# Editing a minibinder against an Fe2OG dioxygenase domain

A tyrosine sits on a helix of the target, an Fe2OG dioxygenase domain-containing protein, in a site that combines leucines, charged side chains and a β-strand edge. The binder is a 66-residue minibinder. All structures and outcomes here are computed predictions, untested by experiment.

Target sequence: MSAALPRKIFPPLFNRYEGGEAFGYHVDNAVRGISGTAERVRTDLSATLFFSEPDSYDGGVLGIDDTYGPRAVKLPAGHMVLYPGTSLHKVNPVTRGARVSSFFWMQSLVREDSQRALLLDMDVAIQRLNQDAAGHPSIVQLTGIYHNLLRRWVDV

Starting binder: RELRVRIRARREGDKYVADLEMEVDGKKTTRKIASDDLEEAAEQLLLFLARLVSKYIVVITISFDN

This is the structural model for those sequences.
Amino acid sequence: MSAALPRKIFPPLFNRYEGGEAFGYHVDNAVRGISGTAERVRTDLSATLFFSEPDSYDGGVLGIDDTYGPRAVKLPAGHMVLYPGTSLHKVNPVTRGARVSSFFWMQSLVREDSQRALLLDMDVAIQRLNQDAAGHPSIVQLTGIYHNLLRRWVDV
Amino acid sequence: RELRVRIRARREGDKYVADLEMEVDGKKTTRKIASDDLEEAAEQLLLFLARLVSKYIVVITISFDN
């Protein structure tokens, strides 16, 4: 029953940076309560949806510090970036124009980042095998192993 | 590193379908998510995207076919 698997999305919030406004390096709160409900959401994933075109403002770069060093993100309007909720991140000062964005969090079914990475690698490998050798008996076996690992690791 | 994911959403009869296209190491990879329940389709999509975030900063564009 797929509808019984909980996956939570914190309702999107909106922000506008202008006039030198910034947000220094931080990690978001690990859990956020949804106003007006008893529900709480782990902030496993962070999302930012951009509403301002990058050439309409100066600065306002989203800096994300990941395992392989800092990343600079400044996307066209209508684009969204997803990154780990565990990441240090910042918004550089907006020195011209305005940076309008929406941001929200999502709780992942598989809590551990390393487990999600293993599941992704296996999923990609199975899909590639299916593309290269449709009907191979290992596809069924590997798909079964994949789902049994997923079954072990989901945190609903 | 960044991974760009293009999502084309559409309806096929009573089904909600999302076609995902992404490029890994210069090679295009596709994925299809379909459900007769919009909330289930969205949940399946987000489940998949959450796994991508384990290795990538994911950049998403969405378009609707109607």
């Amino acid at each position: 029953m797929s509808a019984a698997l909980p996956r939570k999305i914190f309702p999107p919030l909106f922000n506008r940076y202008e006039g030198g406004e910034a947000f220094g390096y931080h990690v978001d709160n690990a859990v956020r309560g949804i106003s007006g409900t008893a529900e709480r959401v782990r902030t496993d994933l962070s999302a930012t949806l951009f509403f301002s075109e990058p050439d309409s403002y100066d600065g306002g770069v989203l800096g994300i510090d990941d395992t392989y060093g800092p990343r600079a993100v400044k996307l066209p309007a209508g684009h969204m970036v997803l990154y780990p909720g565990t990441s240090l991140h910042k918004v550089n000062p907006v020195t011209r124009g305005a940076r309008v964005s929406s941001f929200f969090w999502m709780q992942s079914l598989v809590r551990e980042d390393s487990q999600r990475a293993l599941l992704l690698d296996m999923d990609v490998a199975i899909q590639r095998l299916n593309q290269d050798a449709a009907g191979h008996p290992s596809i069924v076996q590997l798909t079964g192993i994949y789902h049994n690992l997923l079954r072990r690791w989901v945190d609903v | 590193r960044e991974l760009r994911v293009r999502i084309r959403a559409r309806r096929e009869g009573d089904k909600y379908v999302a076609d995902l296209e992404m490029e890994v190491d210069g090679k295009k990879t596709t994925r299809k998510i379909a459900s007769d329940d919009l909330e289930e389709a969205a949940e399946q999509l987000l489940l998949f995207l959450a796994r991508l975030v384990s290795k990538y900063i994911v950049v998403i564009t969405i378009s609707f076919d109607n």

The binder lays its helix across the site and pairs its fourth strand with the backbone of target M80 and L82. Each variant edits the working design, meaning the best binder so far.

## R31K + L46F + V53E

What is the predicted effect of R31K + L46F + V53E on binding?

Strongly negative, and the binder cannot be placed reliably. On its helix, V53 had nestled among target L45, L82, Y83 and P84, where burying a glutamate is probably costly. The other edits could also disturb R31's salt bridge to target D123 and L46's packing against target R7 and M106.

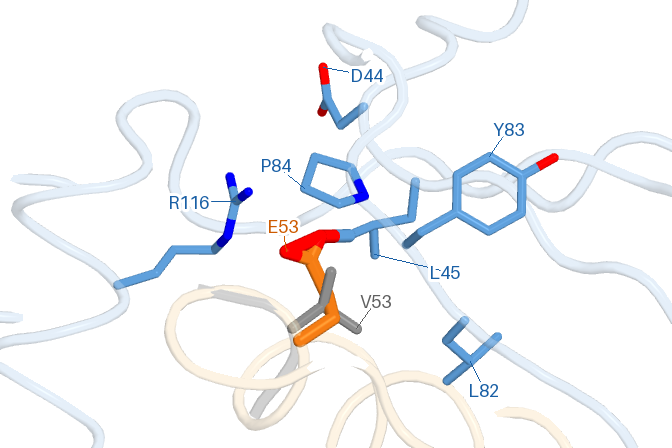
V53E near target L45, L82, Y83 and P84, with the old side chain gray, the new one orange and target residues blue. In every panel, a dashed line is a polar contact in that particular model; the text goes by what most predictions agree on, which may be fewer bonds.

## V53F + S54K + V59W

Could V53F + S54K + V59W weaken the interaction?

Yes, the prediction is much weaker, with no dependable pose. Helix residue S54 had hydrogen-bonded to the backbone of target A117, and strand residue V59 had rested on target L75. All three side chains grow, so crowding is plausible.

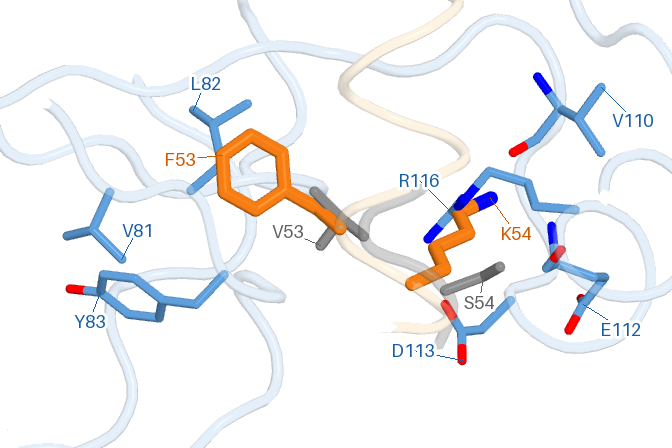
V53F + S54K laid onto the earlier design's pose, near target L82, Y83, D113 and R116.

## E43D

Is E43D predicted to enhance affinity, reduce it or leave it alone?

It looks neutral and is not kept. This helix position still lies against target R7, and the shorter aspartate adds a salt bridge to it without evident benefit.

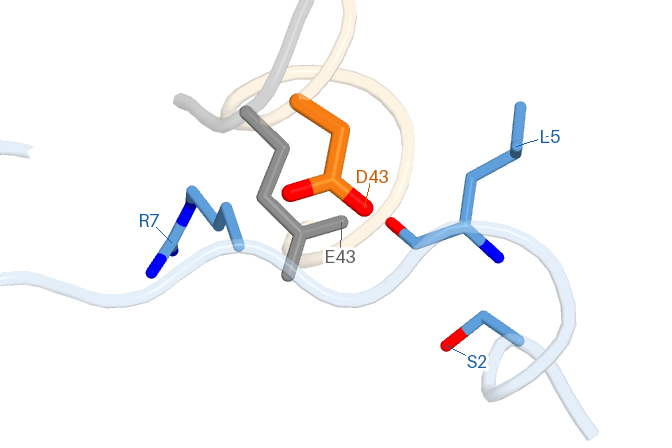
E43D beside target S2, L5 and R7.

## V58F

Does V58F show enhanced predicted affinity over the working design?

No, greatly diminished, and its placement becomes uncertain. V58 had paired backbone to backbone with target L82. Valine suits a strand, and the larger ring may not fit beside this pairing.

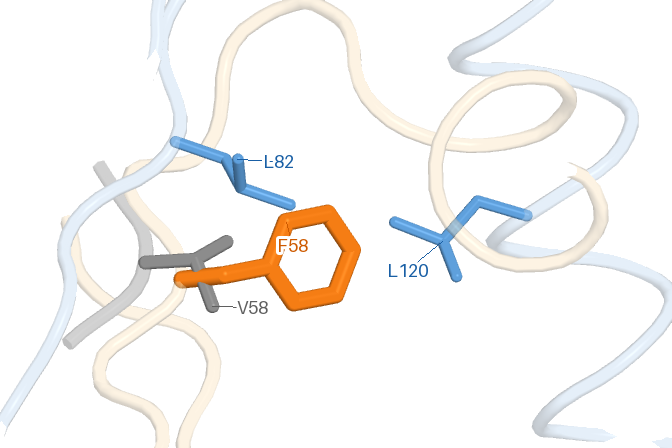
V58F with target L82 and L120.

## L46A + L49I

How does L46A + L49I affect modelled binding?

Negatively, leaving no trustworthy pose. On the helix, L46 had covered target R7 and M106, and L49 had met target L82. Alanine removes nonpolar surface and isoleucine branches closer to the backbone, so either might loosen the fit.

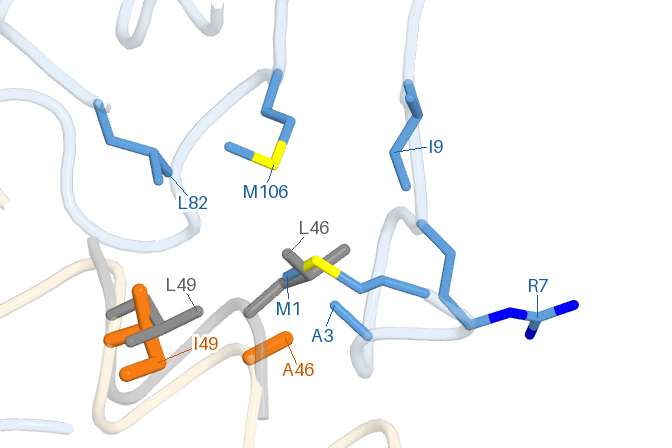
L46A + L49I near target R7, I9, L82 and M106.

## A50L + R51H + V58F

Might A50L + R51H + V58F weaken binding?

Yes, a large loss is predicted, and the pose is unresolved. Helix residue A50 had touched target L45, while R51 had hydrogen-bonded to target Y146. V58F is very damaging alone, so little can be concluded about the other edits.

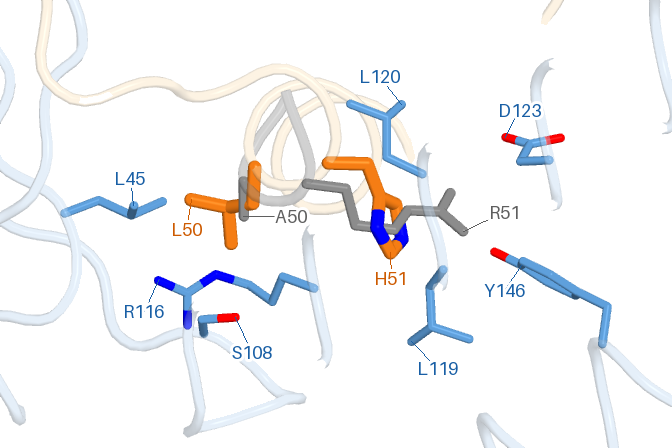
A50L + R51H overlaid on the earlier design's pose, near target L45, R116, L119 and Y146.

## R31E + I60V

How should R31E + I60V be categorised?

As neutral for predicted affinity, so the starting design stays. Position 31, on the third strand, trades its salt bridge with target D123 for a glancing contact with Q127. V60 keeps target M80 but loses L82. The binder shifts, and its R51 leaves target Y146 and pairs with D123, perhaps compensating.

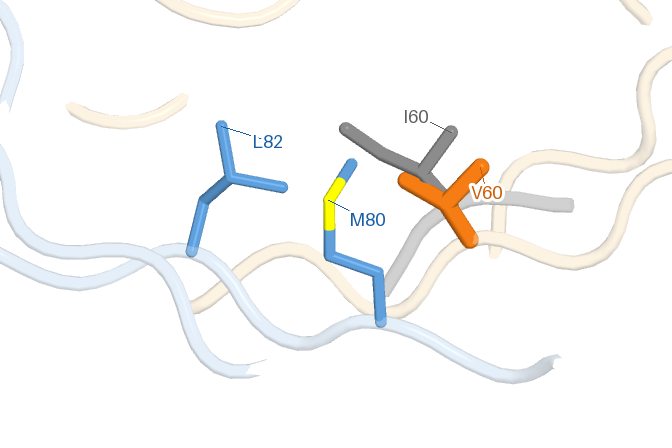
I60V beside target M80 and L82.

## L47H

Is L47H expected to bind better than the working design?

Yes, and it is carried forward. Histidine preserves this helix position's packing against target L109 and adds a hydrogen bond to Y146, while binder R51 gains a salt bridge to target D123. A ring that can both pack and hydrogen-bond seems well matched to a leucine and a tyrosine hydroxyl.

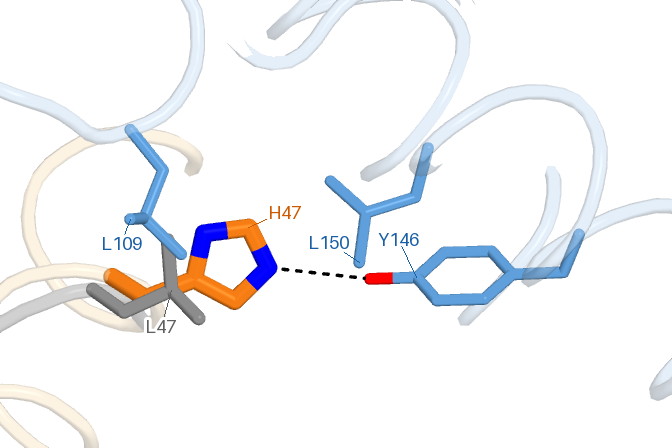
L47H among target L109, Y146 and L150.

## R1G + I60L

What does R1G + I60L do to predicted binding?

The effect is positive, and both edits join the working design. Residue 1 grazes target R71 as before, and now Y68. On the strand, L60 retains isoleucine's backbone bond to target M80 and its packing with M80 and L82. These contacts do not explain the gain.

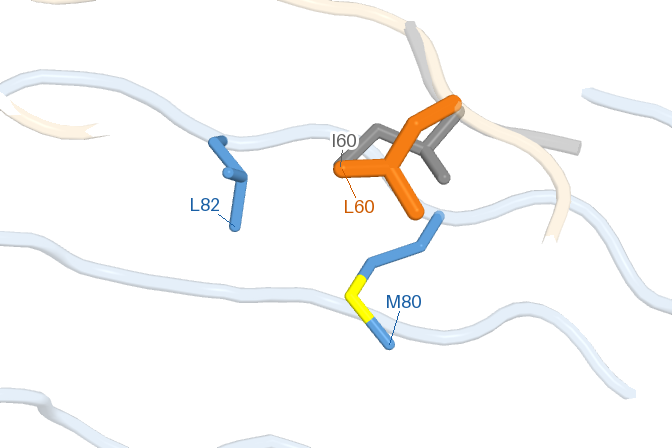
I60L against target M80 and L82.

## L49R + R51K + K55F

Could L49R + R51K + K55F loosen the complex?

Yes, severely in the prediction, which settles on no reliable arrangement. These helix edits put charge where L49 met target L82, shorten the residue reaching target D123 and Y146, and remove the charge paired with target D121. Any of them could contribute.

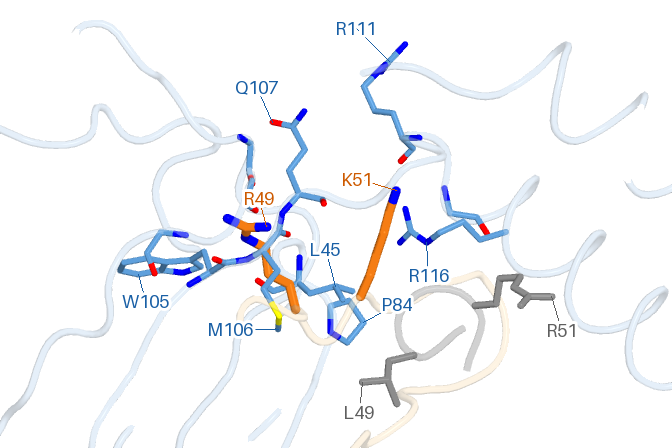
L49R + R51K laid onto the earlier design's pose, with target residues including L45, P84, M106 and R116.

## A50W + R51Y

Does A50W + R51Y count as enhancing, reducing or neutral?

It sharply reduces predicted affinity. W50 reaches beyond target L45 to R7, S108 and L109, while Y51 keeps a hydrogen bond to target Y146 but loses the D123 salt bridge. Binder A42 and L46 lose their packing with target P6 and M106, suggesting that the rings push the helix out of place.

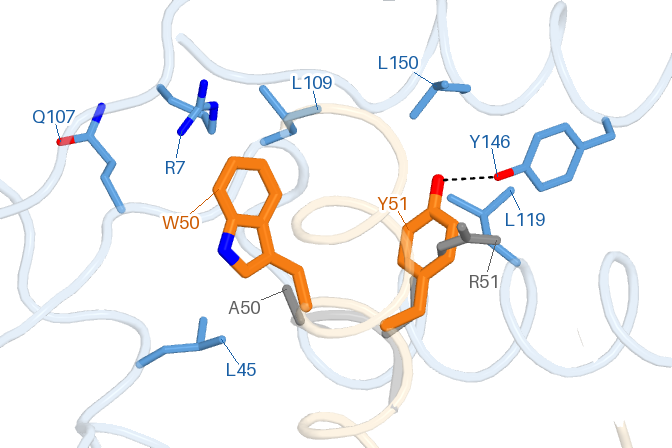
A50W + R51Y near target R7, L45, L109, L119 and Y146.

## V24A + R51L + T61F

Does V24A + R51L + T61F improve on the working design's computed affinity?

Yes, and all three edits are kept. L51 gives up arginine's polar bonds but stays against target R116, L119 and L120, and binder H47 gains target L150. On the fourth strand, F61 extends the contact with target H79 to G78. Position 24, on the second strand, has no lasting target contact before or after. Better nonpolar packing is plausible, though no edit is isolated.

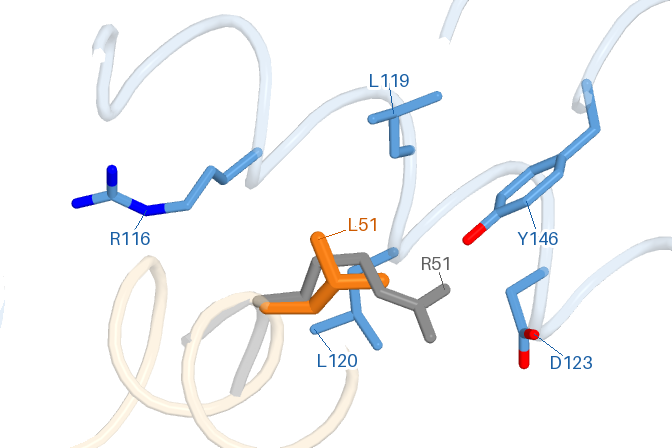
R51L among target R116, L119, L120, D123 and Y146.

## E39D + F61L

What is the predicted effect of E39D + F61L?

Neutral, so neither is adopted. Helix position 39 loses a faint contact with target S2. L61 holds target H79 but not G78, hinting that a ring is not essential here.

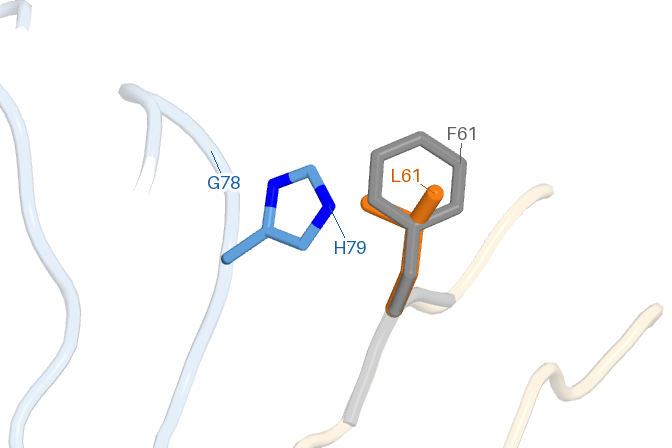
F61L beside target G78 and H79.

## G1Q + S54Y + Y56V

Could G1Q + S54Y + Y56V cost affinity?

Yes, a great deal is expected to be lost. In the loops, Q1 gains a backbone hydrogen bond to target R71, and position 56 still only brushes target L82. Y54 loses serine's bond to target A117, and binder K55 parts from target A117, L120 and D121. Tyrosine may be too bulky for this close approach.

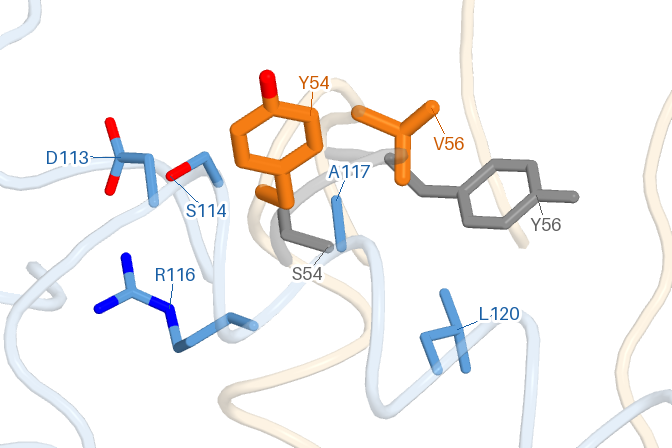
S54Y + Y56V near target D113, R116, A117 and L120.

## L51Y + V58M

Which category fits L51Y + V58M?

Strongly affinity-reducing, as modelled. M58 retains valine's contacts with target L82. Y51 gains a hydrogen bond to target Y146, but binder H47 loses its own, along with its L150 contact, and F61 leaves target G78. Tyrosine may displace the histidine, although methionine could share the blame.

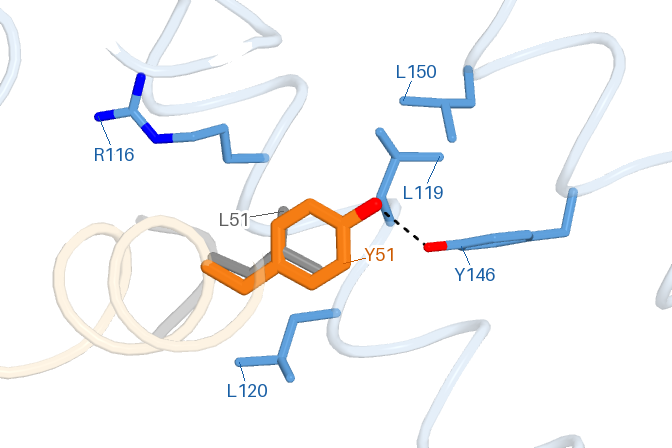
L51Y with target R116, L119, L120, Y146 and L150.

## L38E + L49V + L52K

Is predicted affinity enhanced by L38E + L49V + L52K?

No, diminished. Along the helix, position 38 still has no steady target contact, V49 scarcely reaches target L82, and K52 remains on target L120. Binder S54 loses its hydrogen bond and K55 its salt bridge. Thinner packing and a charge beside leucine may unsettle this end of the helix.

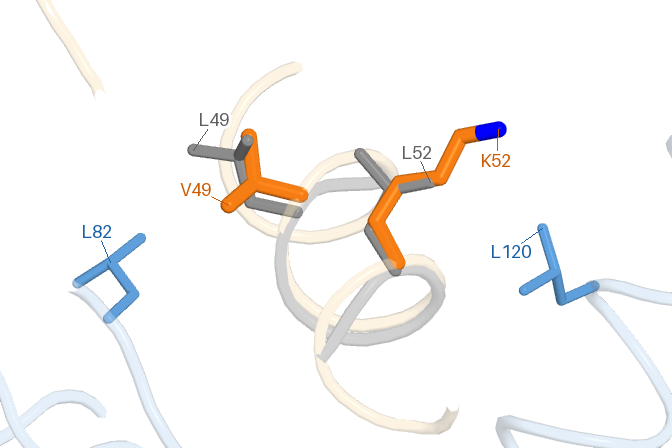
L49V + L52K beside target L82 and L120.

## L46Y + S54T

What is the expected effect of L46Y + S54T on binding?

Negative. Y46 meets target M106 as leucine did. T54 adds contact with target D113 but loses the hydrogen bond to A117, from which binder K55 also withdraws. Even an extra methyl may be awkward here, though its effect cannot be separated from L46Y.

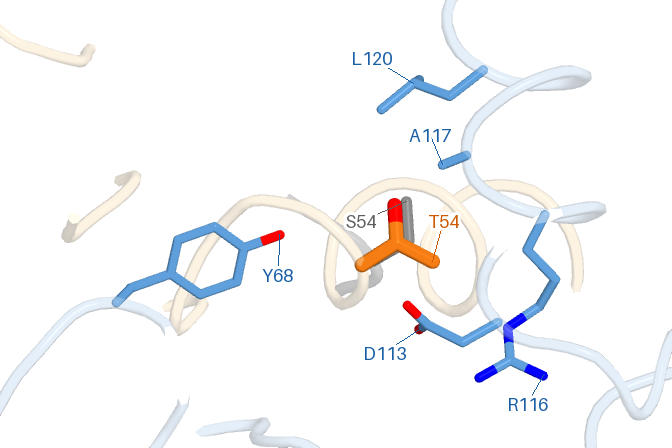
S54T near target D113, R116 and A117.

## H47Q + A50F + V53G

Might H47Q + A50F + V53G weaken the interaction?

Yes, it is predicted to be far weaker. Q47 loses the bond to target Y146, G53 gives up most of valine's packing, and F50 spreads from target L45 onto M106, Q107 and S108. Binder F48 gains contacts while L49, S54 and K55 lose some, suggesting a poorly reseated helix.

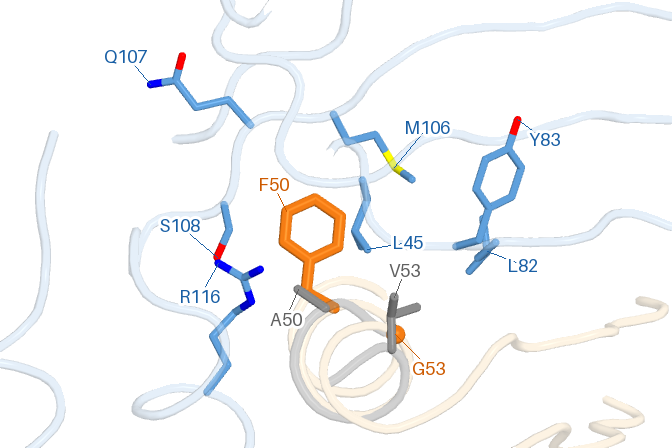
A50F + V53G among target L45, L82, Y83, M106 and S108.

## A42L + H47L + F61D

Is A42L + H47L + F61D enhancing, reducing or neutral?

It reduces computed affinity, although helix residue L42 sits more fully on target P6. L47 keeps target L109 and L150 but cannot hydrogen-bond to Y146, and D61 keeps target H79 but loses G78. The decline fits the earlier benefit of L47H alone, but the other edits may contribute.

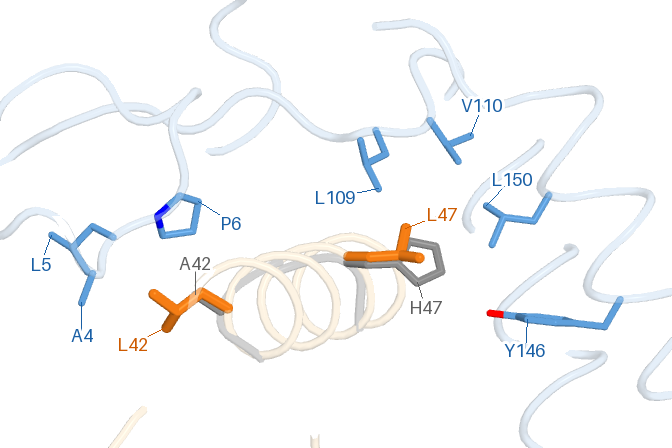
A42L + H47L near target P6, L109, Y146 and L150.

## The resulting design

The best design carries R1G + V24A + L47H + R51L + I60L + T61F. It is predicted to bind far better than the start, with a confidently modelled interface.

Final binder: GELRVRIRARREGDKYVADLEMEADGKKTTRKIASDDLEEAAEQLLHFLALLVSKYIVVLFISFDN

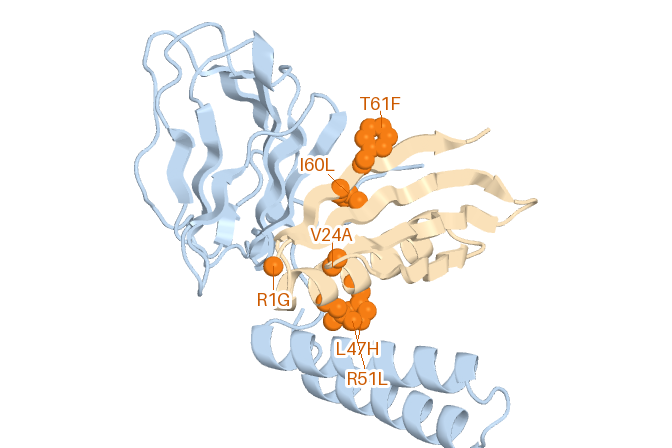
The whole final complex, with the target pale blue, the binder pale orange and side chains that differ from the start as orange spheres.

## What does this target want from a binder?

The predictions favor a closely seated, largely nonpolar helix. Binder L46, L49, A50 and V53 cover the patch around target L45, L82 and M106, while L51 and L52 meet the helix bearing target L119 and L120. Polar side chains fit where they have a partner: binder H47 with target Y146, S54 with the A117 backbone, and K55 with D121. Only H47 has its benefit shown in isolation.

On the strand that pairs with target M80 and L82, the predictions favor valine at 58, with nonpolar I57, V59 and L60 around it and phenylalanine or leucine at 61.

They disfavor phenylalanine at 58 and, on the less certain evidence of combined edits, larger residues at 50 or 54, tyrosine at 51, replacing V53, and charge at 49 or 52. New contacts tend not to pay when they come at the expense of those holding the helix in place.